# Shaping an antibody against a GIY-YIG nuclease family protein

A surface that mixes charged and greasy side chains poses a double problem: a binder must cover the hydrophobic groups without stranding the charges beside them. This site, on a bacterial GIY-YIG nuclease family protein, combines a basic helix, a largely nonpolar strand and an acidic residue on a second helix. No binder here was made or assayed, so all structures and outcomes are computed.

Target sequence: MPYFVYEVVTHPDSGAKLLTYLETYPKYREAKLRVKEERDAHPDRDQQEFRLVFAKNQVEAEKLLSIPRDERVIGDI

Starting antibody Fv: VH: EVQLVESGGGLVQPGGSLRLSCAASGFTFSDYDMHWVRQATGKGLEWVSGISIYDYTTYPDSVKGRFTISRENAKNSLYLQMNSLRAGDTAVYYCAREALGYDIDKYGMDVWGQGTTVTVSS VL: DIQMTQSPSTLSASVGDRVTITCRASQSILDDLAWYQQKPGKAPKLLIYKATTLQSGVPSRFSGSGSGTEFTLTISSLQPDDFATYYCKQHFDLITFGQGTKVEIK

Backbone model:
Amino acid sequence: MPYFVYEVVTHPDSGAKLLTYLETYPKYREAKLRVKEERDAHPDRDQQEFRLVFAKNQVEAEKLLSIPRDERVIGDI
Amino acid sequence: EVQLVESGGGLVQPGGSLRLSCAASGFTFSDYDMHWVRQATGKGLEWVSGISIYDYTTYPDSVKGRFTISRENAKNSLYLQMNSLRAGDTAVYYCAREALGYDIDKYGMDVWGQGTTVTVSS
Amino acid sequence: DIQMTQSPSTLSASVGDRVTITCRASQSILDDLAWYQQKPGKAPKLLIYKATTLQSGVPSRFSGSGSGTEFTLTISSLQPDDFATYYCKQHFDLITFGQGTKVEIK
Repeated sequence: MPYFVYEVVTHPDSGAKLLTYLETYPKYREAKLRVKEERDAHPDRDQQEFRLVFAKNQVEAEKLLSIPRDERVIGDI
Repeated sequence: EVQLVESGGGLVQPGGSLRLSCAASGFTFSDYDMHWVRQATGKGLEWVSGISIYDYTTYPDSVKGRFTISRENAKNSLYLQMNSLRAGDTAVYYCAREALGYDIDKYGMDVWGQGTTVTVSS
Repeated sequence: DIQMTQSPSTLSASVGDRVTITCRASQSILDDLAWYQQKPGKAPKLLIYKATTLQSGVPSRFSGSGSGTEFTLTISSLQPDDFATYYCKQHFDLITFGQGTKVEIK
């Protein structure tokens, strides 16, 4: 199952996410290294603009990247 | 309210089999990767298996081919089938939830059960 | 396999002391490191993830630093509640825990 790496840019006017596919990797560590490479190459940009996701396919990856990132409640607090 | 409860531990002979269960509650189980981690008495933690939200499984060499992790999202349950058990498998087995991260920056195991004890007696 | 080596294995300190525990990876793991606290008879508790980020509900006297191969957990002013064993764990390639560091309160 591939790890997808994307550029994710939030449109300042609409709040819409602009998703740009970068690469697919078979292993987590490869995708993580690619995200680090992209973040290092763009130090002036928000690090959250380069992301990886584990998904069945590209359609599912883009669905996951469109969901608000956070809002996990750490339940036993 | 978020809770993991392991069961199924016990005494088993070498070469035997045992199936552990972990019941999850208080969160959307299908959204989280899950793990089994064990600890022998007086020893450190050892990761034993992981399963993704898409049922992809991982194992260290020490248990690969003998242990099988699985999940039933409809029942909020995680399982570990352990076959060909050895004395070295004696430990407390913990069920653990991987912290949620949409962009797969793995954050660590944020919820753990109380553990269930497996004893493999020679 | 990525090995994680903690030092020291055991540490004795007084309440109020600054305590430092080191974890070394056999190869770079970027920032894919978490710290756990475990008290006798209890399950581990996540303290720090992504090497430096404090988990919710964890006292601010705990902090993490490092990246790549060398990582440090610091307790700025040791409290009686901090008597425990501490584990680092990598998740860059599969999952490996360090052997643990037992902190004893004098």

Residues are numbered sequentially along each chain, without an antibody numbering scheme. Each candidate derives from the incumbent, the best design so far.

## 1. Heavy-chain S52M, Y102L and D110F

Ser52 in CDR-H2 rests on target Phe54; in CDR-H3, Tyr102 lies against target Arg69 and Asp110 grazes target Ile74. The swaps leave an equally good predicted binder, and the incumbent stays. Met52 adds target Tyr3, Leu102 moves to target Leu64, and Phe110 finds no lasting partner. Gains and losses may cancel.

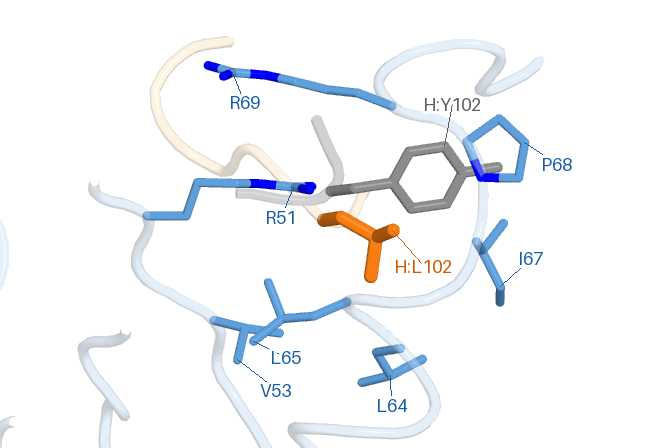
Heavy-chain Y102L near target Leu64 and Arg69, with the old side chain gray, the new one orange and target residues blue. The close-ups each come from a single predicted structure, whose polar contacts are dashed; some don't hold up in repeat predictions, and the text doesn't count them.

## 2. Heavy-chain Y54K and V111R, light-chain Q55Y

Heavy-chain Tyr54 covers target Phe54, Ala55, Lys56 and Glu60. Val111 makes no stable contact, and light-chain Gln55 skims target Ile74. The predicted call is worse, so the swaps are dropped. No reliable binding pose emerges. Replacing a well-packed ring with a positive charge near target Lys56 is a plausible cause.

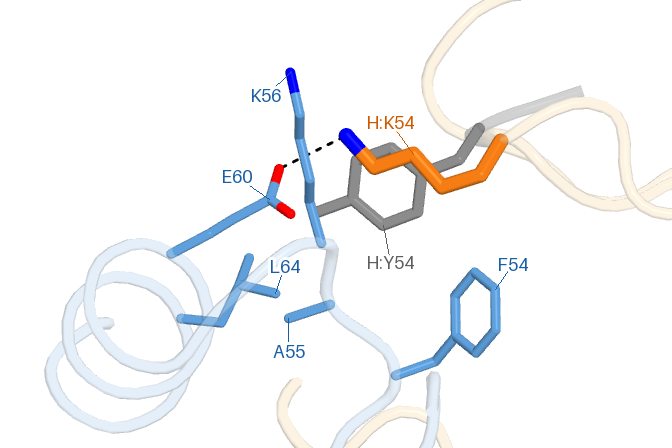
Heavy-chain Y54K beside target Phe54, Lys56 and Glu60.

## 3. Heavy-chain Y56K, Y102L and D110N

Tyr56 sits against target Met1 and Phe54, Tyr102 meets target Arg69, and Asp110 brushes target Ile74. This candidate is likely a poorer binder than the incumbent and is discarded. Its placement is uncertain. Since Y102L was tolerated in candidate 1, suspicion falls mainly on the loss of the Tyr56 ring.

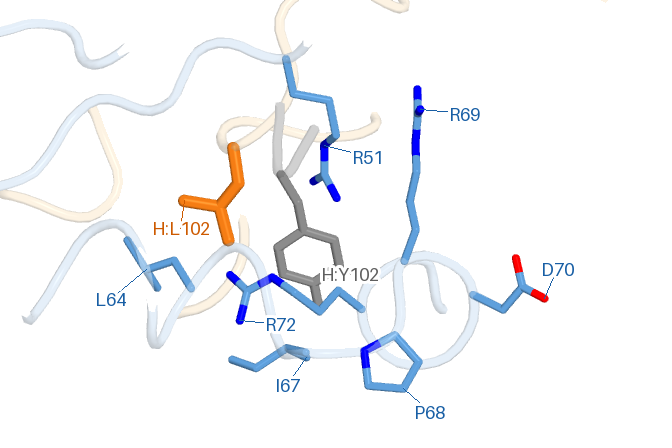
Heavy-chain Y102L near target Arg51, Leu64 and Arg69.

## 4. Heavy-chain D103T and I104R

In CDR-H3, Asp103 forms salt bridges with target Arg51 and Arg69, while Ile104 contacts target Tyr28, Leu52 and Val53. If we introduce both swaps, we see tighter predicted binding, and this candidate becomes the incumbent.

The pose shifts. Thr103 hydrogen-bonds to the backbone of target Leu52, leans on Val53, and pairs its own backbone with that of Phe54. Arg104 lies across target Phe54 and Leu64 and forms a salt bridge with Glu60, while heavy-chain Asp105 gains a hydrogen bond to target Tyr28. Bonding along the strand may be worth more than the surrendered salt bridges, though the credit belongs to the pair.

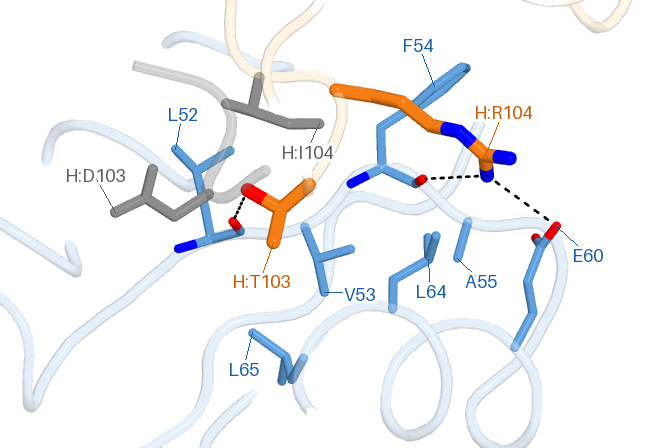
Heavy-chain D103T and I104R with target Leu52, Val53, Phe54, Glu60 and Leu64.

## 5. Heavy-chain R97Y

Arg97, at the base of CDR-H3, only grazes target Asp76. Of the incumbent and this candidate, neither is predicted to bind better, so the incumbent remains. Tyr97 makes no persistent contact, suggesting that this position contributes little directly.

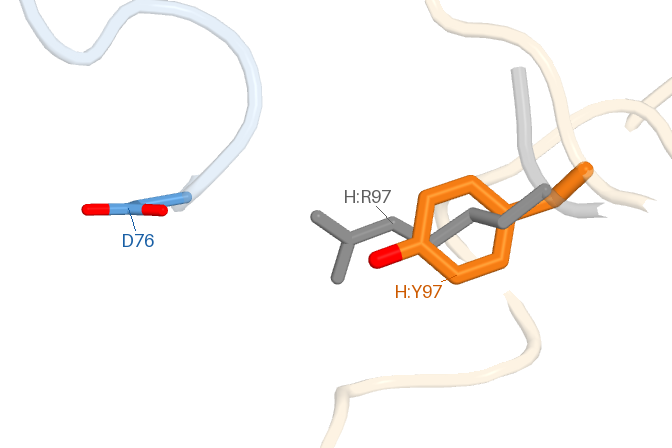
Heavy-chain R97Y near target Asp76.

## 6. Heavy-chain I53L, light-chain Q27R and D93S

Heavy-chain Ile53 skims target Phe54. Light-chain Gln27 brushes target Arg29, against which CDR-L3 Asp93 rests. The candidate's modelled grip is far looser than before, and it is rejected. No convincing pose is found. Adding a positive charge and removing a negative one near an arginine could disfavor the basic helix.

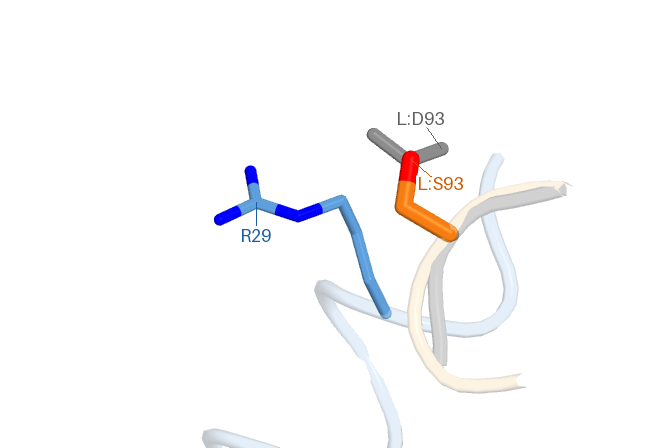
Light-chain D93S beside target Arg29, with the variant laid onto the earlier pose.

## 7. Heavy-chain Y102W and R104M

Tyr102 contacts target Arg69 and Arg72, while Arg104 covers target Phe54 and Leu64 and pairs with Glu60. The swaps leave a weaker predicted binder and are not kept. Trp102 meets target Leu64 and Arg69, but Met104 merely brushes target Leu52, and heavy-chain Thr103 loses its backbone bond to target Phe54. Gains elsewhere, including a salt bridge from heavy-chain Asp105 to target Lys32, apparently cannot replace the arginine's contacts and that bond.

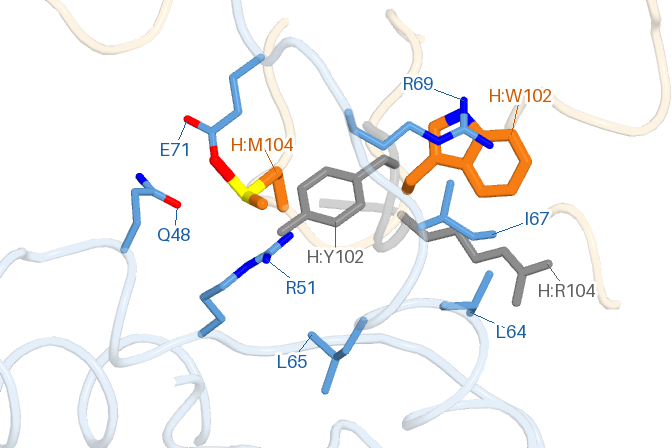
Heavy-chain Y102W and R104M near target Leu64, Leu65 and Arg69.

## 8. Heavy-chain Y56L, light-chain F92Y

Heavy-chain Tyr56 touches target Met1, and CDR-L3 Phe92 nestles against target Arg29, Lys32 and Leu33. The computed call is far worse, and the incumbent stands. The candidate has no dependable pose. Both swaps alter an aromatic contact, and this comparison cannot separate them.

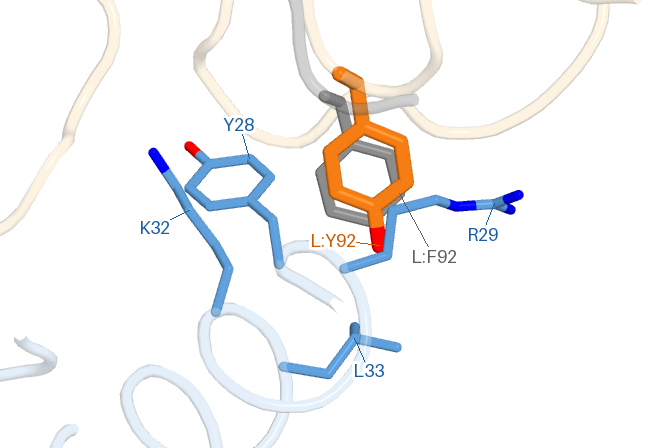
Light-chain F92Y with target Tyr28, Arg29, Lys32 and Leu33.

## 9. Light-chain F92Y

Here only Phe92 changes, gaining a hydroxyl on the ring that meets target Arg29, Lys32 and Leu33. The candidate is likely a much poorer binder than the incumbent and is set aside. Again no credible pose appears, so this swap alone could account for candidate 8. The hydroxyl may crowd the helix or be buried without a hydrogen-bonding partner.

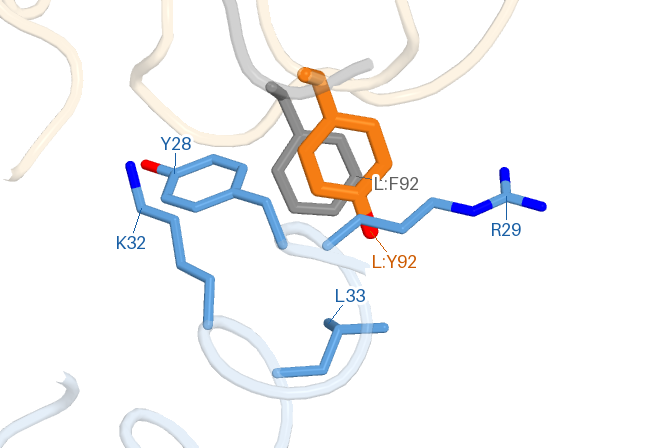
Light-chain F92Y beside target Arg29, Lys32 and Leu33.

## 10. Heavy-chain Y54F and R104T, light-chain L30E

Heavy-chain Tyr54 hydrogen-bonds to target Glu60, which also pairs with Arg104. CDR-L1 Leu30 lies against target Lys32, Leu33 and Lys36. With these swaps we see much looser predicted binding, and none is retained. The complex cannot be modelled with confidence. Both polar links to target Glu60 are removed and a charge replaces a greasy contact; either change could be responsible.

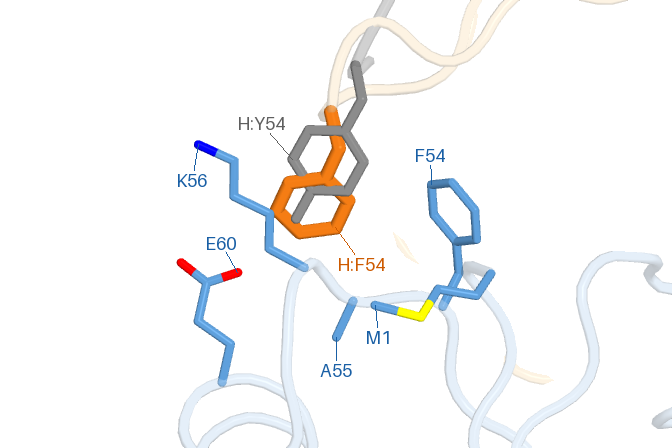
Heavy-chain Y54F near target Phe54, Lys56 and Glu60.

## 11. Heavy-chain D31L and A99L

Neither Asp31 in CDR-H1 nor Ala99 in CDR-H3 holds a stable contact with the target. Between incumbent and candidate, the better predicted binder is the candidate, which takes over. Leu99 reaches target Val73 and Leu31 grazes target Ile74, although heavy-chain Asp105 loses its hydrogen bond to target Tyr28. Added hydrophobic contact with the target's tail probably explains the gain.

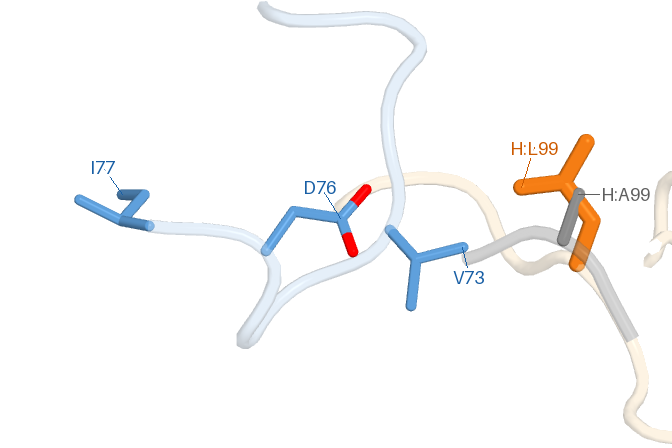
Heavy-chain A99L near target Val73, Asp76 and Ile77.

## 12. Light-chain L30I

Leu30 now rests on target Lys32 and Lys36. The candidate's predicted grip is tighter than before, making it the incumbent. Ile30 keeps both lysines and adds target Leu33. Light-chain Asp32 also settles against target Lys32, while heavy-chain Lys106 leaves target Tyr28. Branching closer to the backbone seems to give a better fit to this helix.

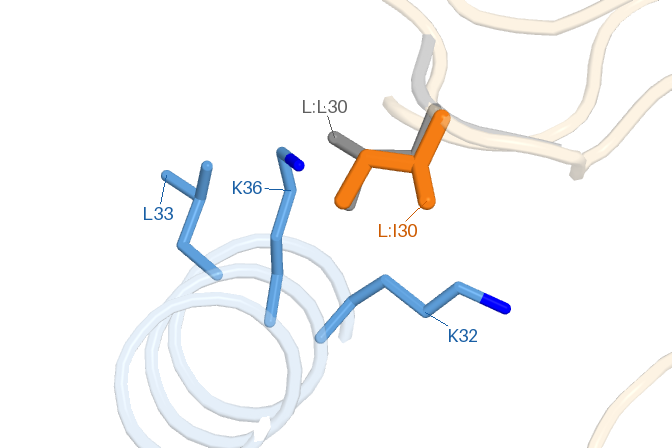
Light-chain L30I against target Lys32, Leu33 and Lys36.

## 13. Heavy-chain L31D, T58Y and Y102Q

Leu31, which reverts to aspartate, skims target Ile74. Thr58 in CDR-H2 has no regular partner, and Tyr102 lies on target Arg72. The swaps leave a stronger predicted binder, and all are carried forward.

In a shifted pose, Gln102 hydrogen-bonds to the backbone of target Leu64 and Ile67 and rests on Arg69. Tyr58 brushes target Tyr3, and Asp31 makes no lasting contact. Heavy-chain Tyr56 leaves target Met1, while Leu99 and Tyr107 leave target Val73. The glutamine amide, well suited to exposed backbone at a helix end, is the likeliest contributor, though it is not tried alone.

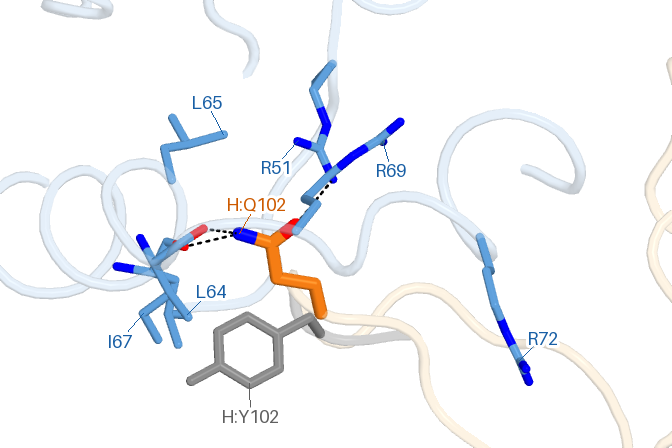
Heavy-chain Y102Q with target Leu64, Ile67 and Arg69.

## 14. Heavy-chain Y54D, light-chain H91V

Heavy-chain Tyr54 covers target Phe54, Ala55 and Lys56 and hydrogen-bonds to Glu60; CDR-L3 His91 leans on target Tyr28. The predicted call is worse, so the incumbent holds. The pose moves: Asp54 bonds to the backbone of target Met1, heavy-chain Ser52 and Tyr56 leave target Phe54, and Val91 scarcely reaches target Tyr28. Lost ring packing, perhaps with repulsion from target Glu60, offers an explanation.

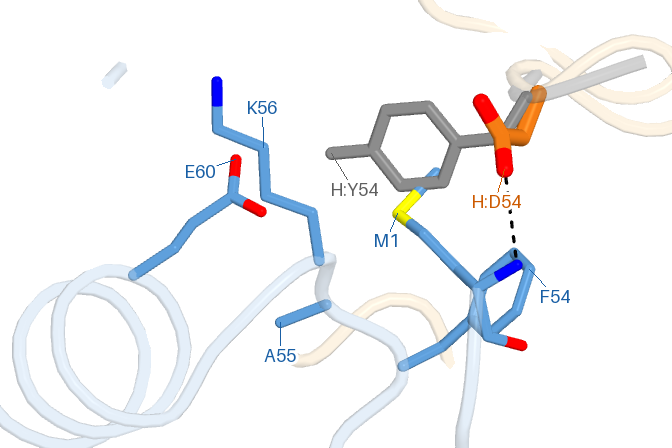
Heavy-chain Y54D near target Met1, Phe54 and Glu60.

## 15. Heavy-chain Y56I, light-chain D93Q

Heavy-chain Tyr56 contacts target Pro2 and Phe54, and light-chain Asp93 meets target Arg29. This candidate is likely a far poorer binder than the incumbent and is dropped. With no trustworthy pose, the cause is unclear, but it gives up both a broad ring and a complementary charge.

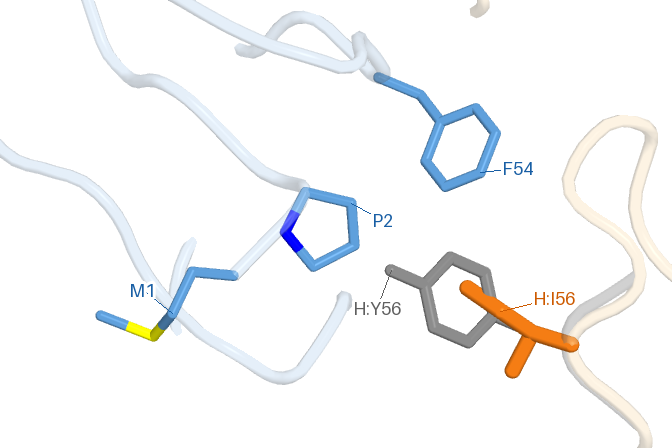
Heavy-chain Y56I near target Met1, Pro2 and Phe54, with the variant laid onto the earlier pose.

## 16. Heavy-chain Y54S and R104S

Tyr54 and Arg104 both lie on target Phe54 and bond to Glu60; Arg104 also hydrogen-bonds to the target Phe54 backbone. If we introduce both serines, we see far looser predicted binding, and the incumbent is kept.

Ser54 retains only target Phe54, and Ser104 grazes target Leu52 and Arg69. As the pose shifts, heavy-chain Gln102 loses its bond to target Leu64, and Thr103 its bonds to the strand. Heavy-chain Asp105 gains salt bridges to target Lys32 and Arg39, but Lys106 approaches the like charge of target Arg69. The long side chains probably held the neighboring backbone bonds in register.

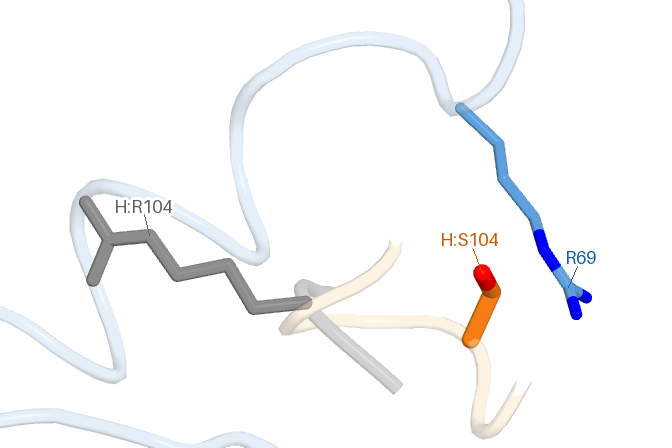
Heavy-chain R104S near target Arg69, with the old binder laid onto the new pose.

## What the target asks of a binder

The best design is candidate 13, predicted to bind far better than the start through a confidently modelled interface. It carries heavy-chain T58Y, A99L, Y102Q, D103T and I104R, and light-chain L30I.

Final sequence: VH: EVQLVESGGGLVQPGGSLRLSCAASGFTFSDYDMHWVRQATGKGLEWVSGISIYDYTYYPDSVKGRFTISRENAKNSLYLQMNSLRAGDTAVYYCARELLGQTRDKYGMDVWGQGTTVTVSS VL: DIQMTQSPSTLSASVGDRVTITCRASQSIIDDLAWYQQKPGKAPKLLIYKATTLQSGVPSRFSGSGSGTEFTLTISSLQPDDFATYYCKQHFDLITFGQGTKVEIK

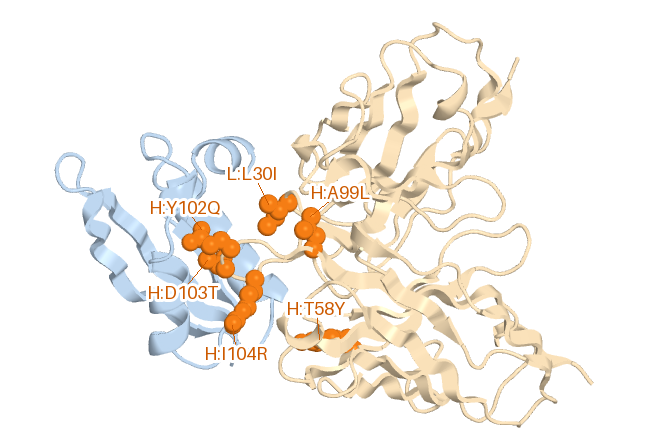
The final complex, with the target pale blue, the binder pale orange and side chains that differ from the start as orange spheres.

Along the target's strand and second helix, the predictions favor backbone hydrogen bonding from heavy-chain Gln102 and Thr103, with Arg104 spanning target Phe54 and Leu64 to reach Glu60. They also favor tyrosines at heavy-chain positions 54 and 56, around target Phe54. Every candidate replacing Arg104 or either tyrosine fares worse, although each carries other swaps too.

On the basic helix, the predictions favor nonpolar light-chain Ile30 and Phe92 against target Leu33 and its long-chained neighbors. Around them, light-chain Asp31 and Asp32 pair with target Lys32, Asp93 sits by target Arg29, and His91 meets target Tyr28. The clearest thing to avoid is a hydroxyl on light-chain Phe92. More tentatively, the predictions disfavor removing acidic groups near this helix or stripping away the heavy-chain partners of target Glu60.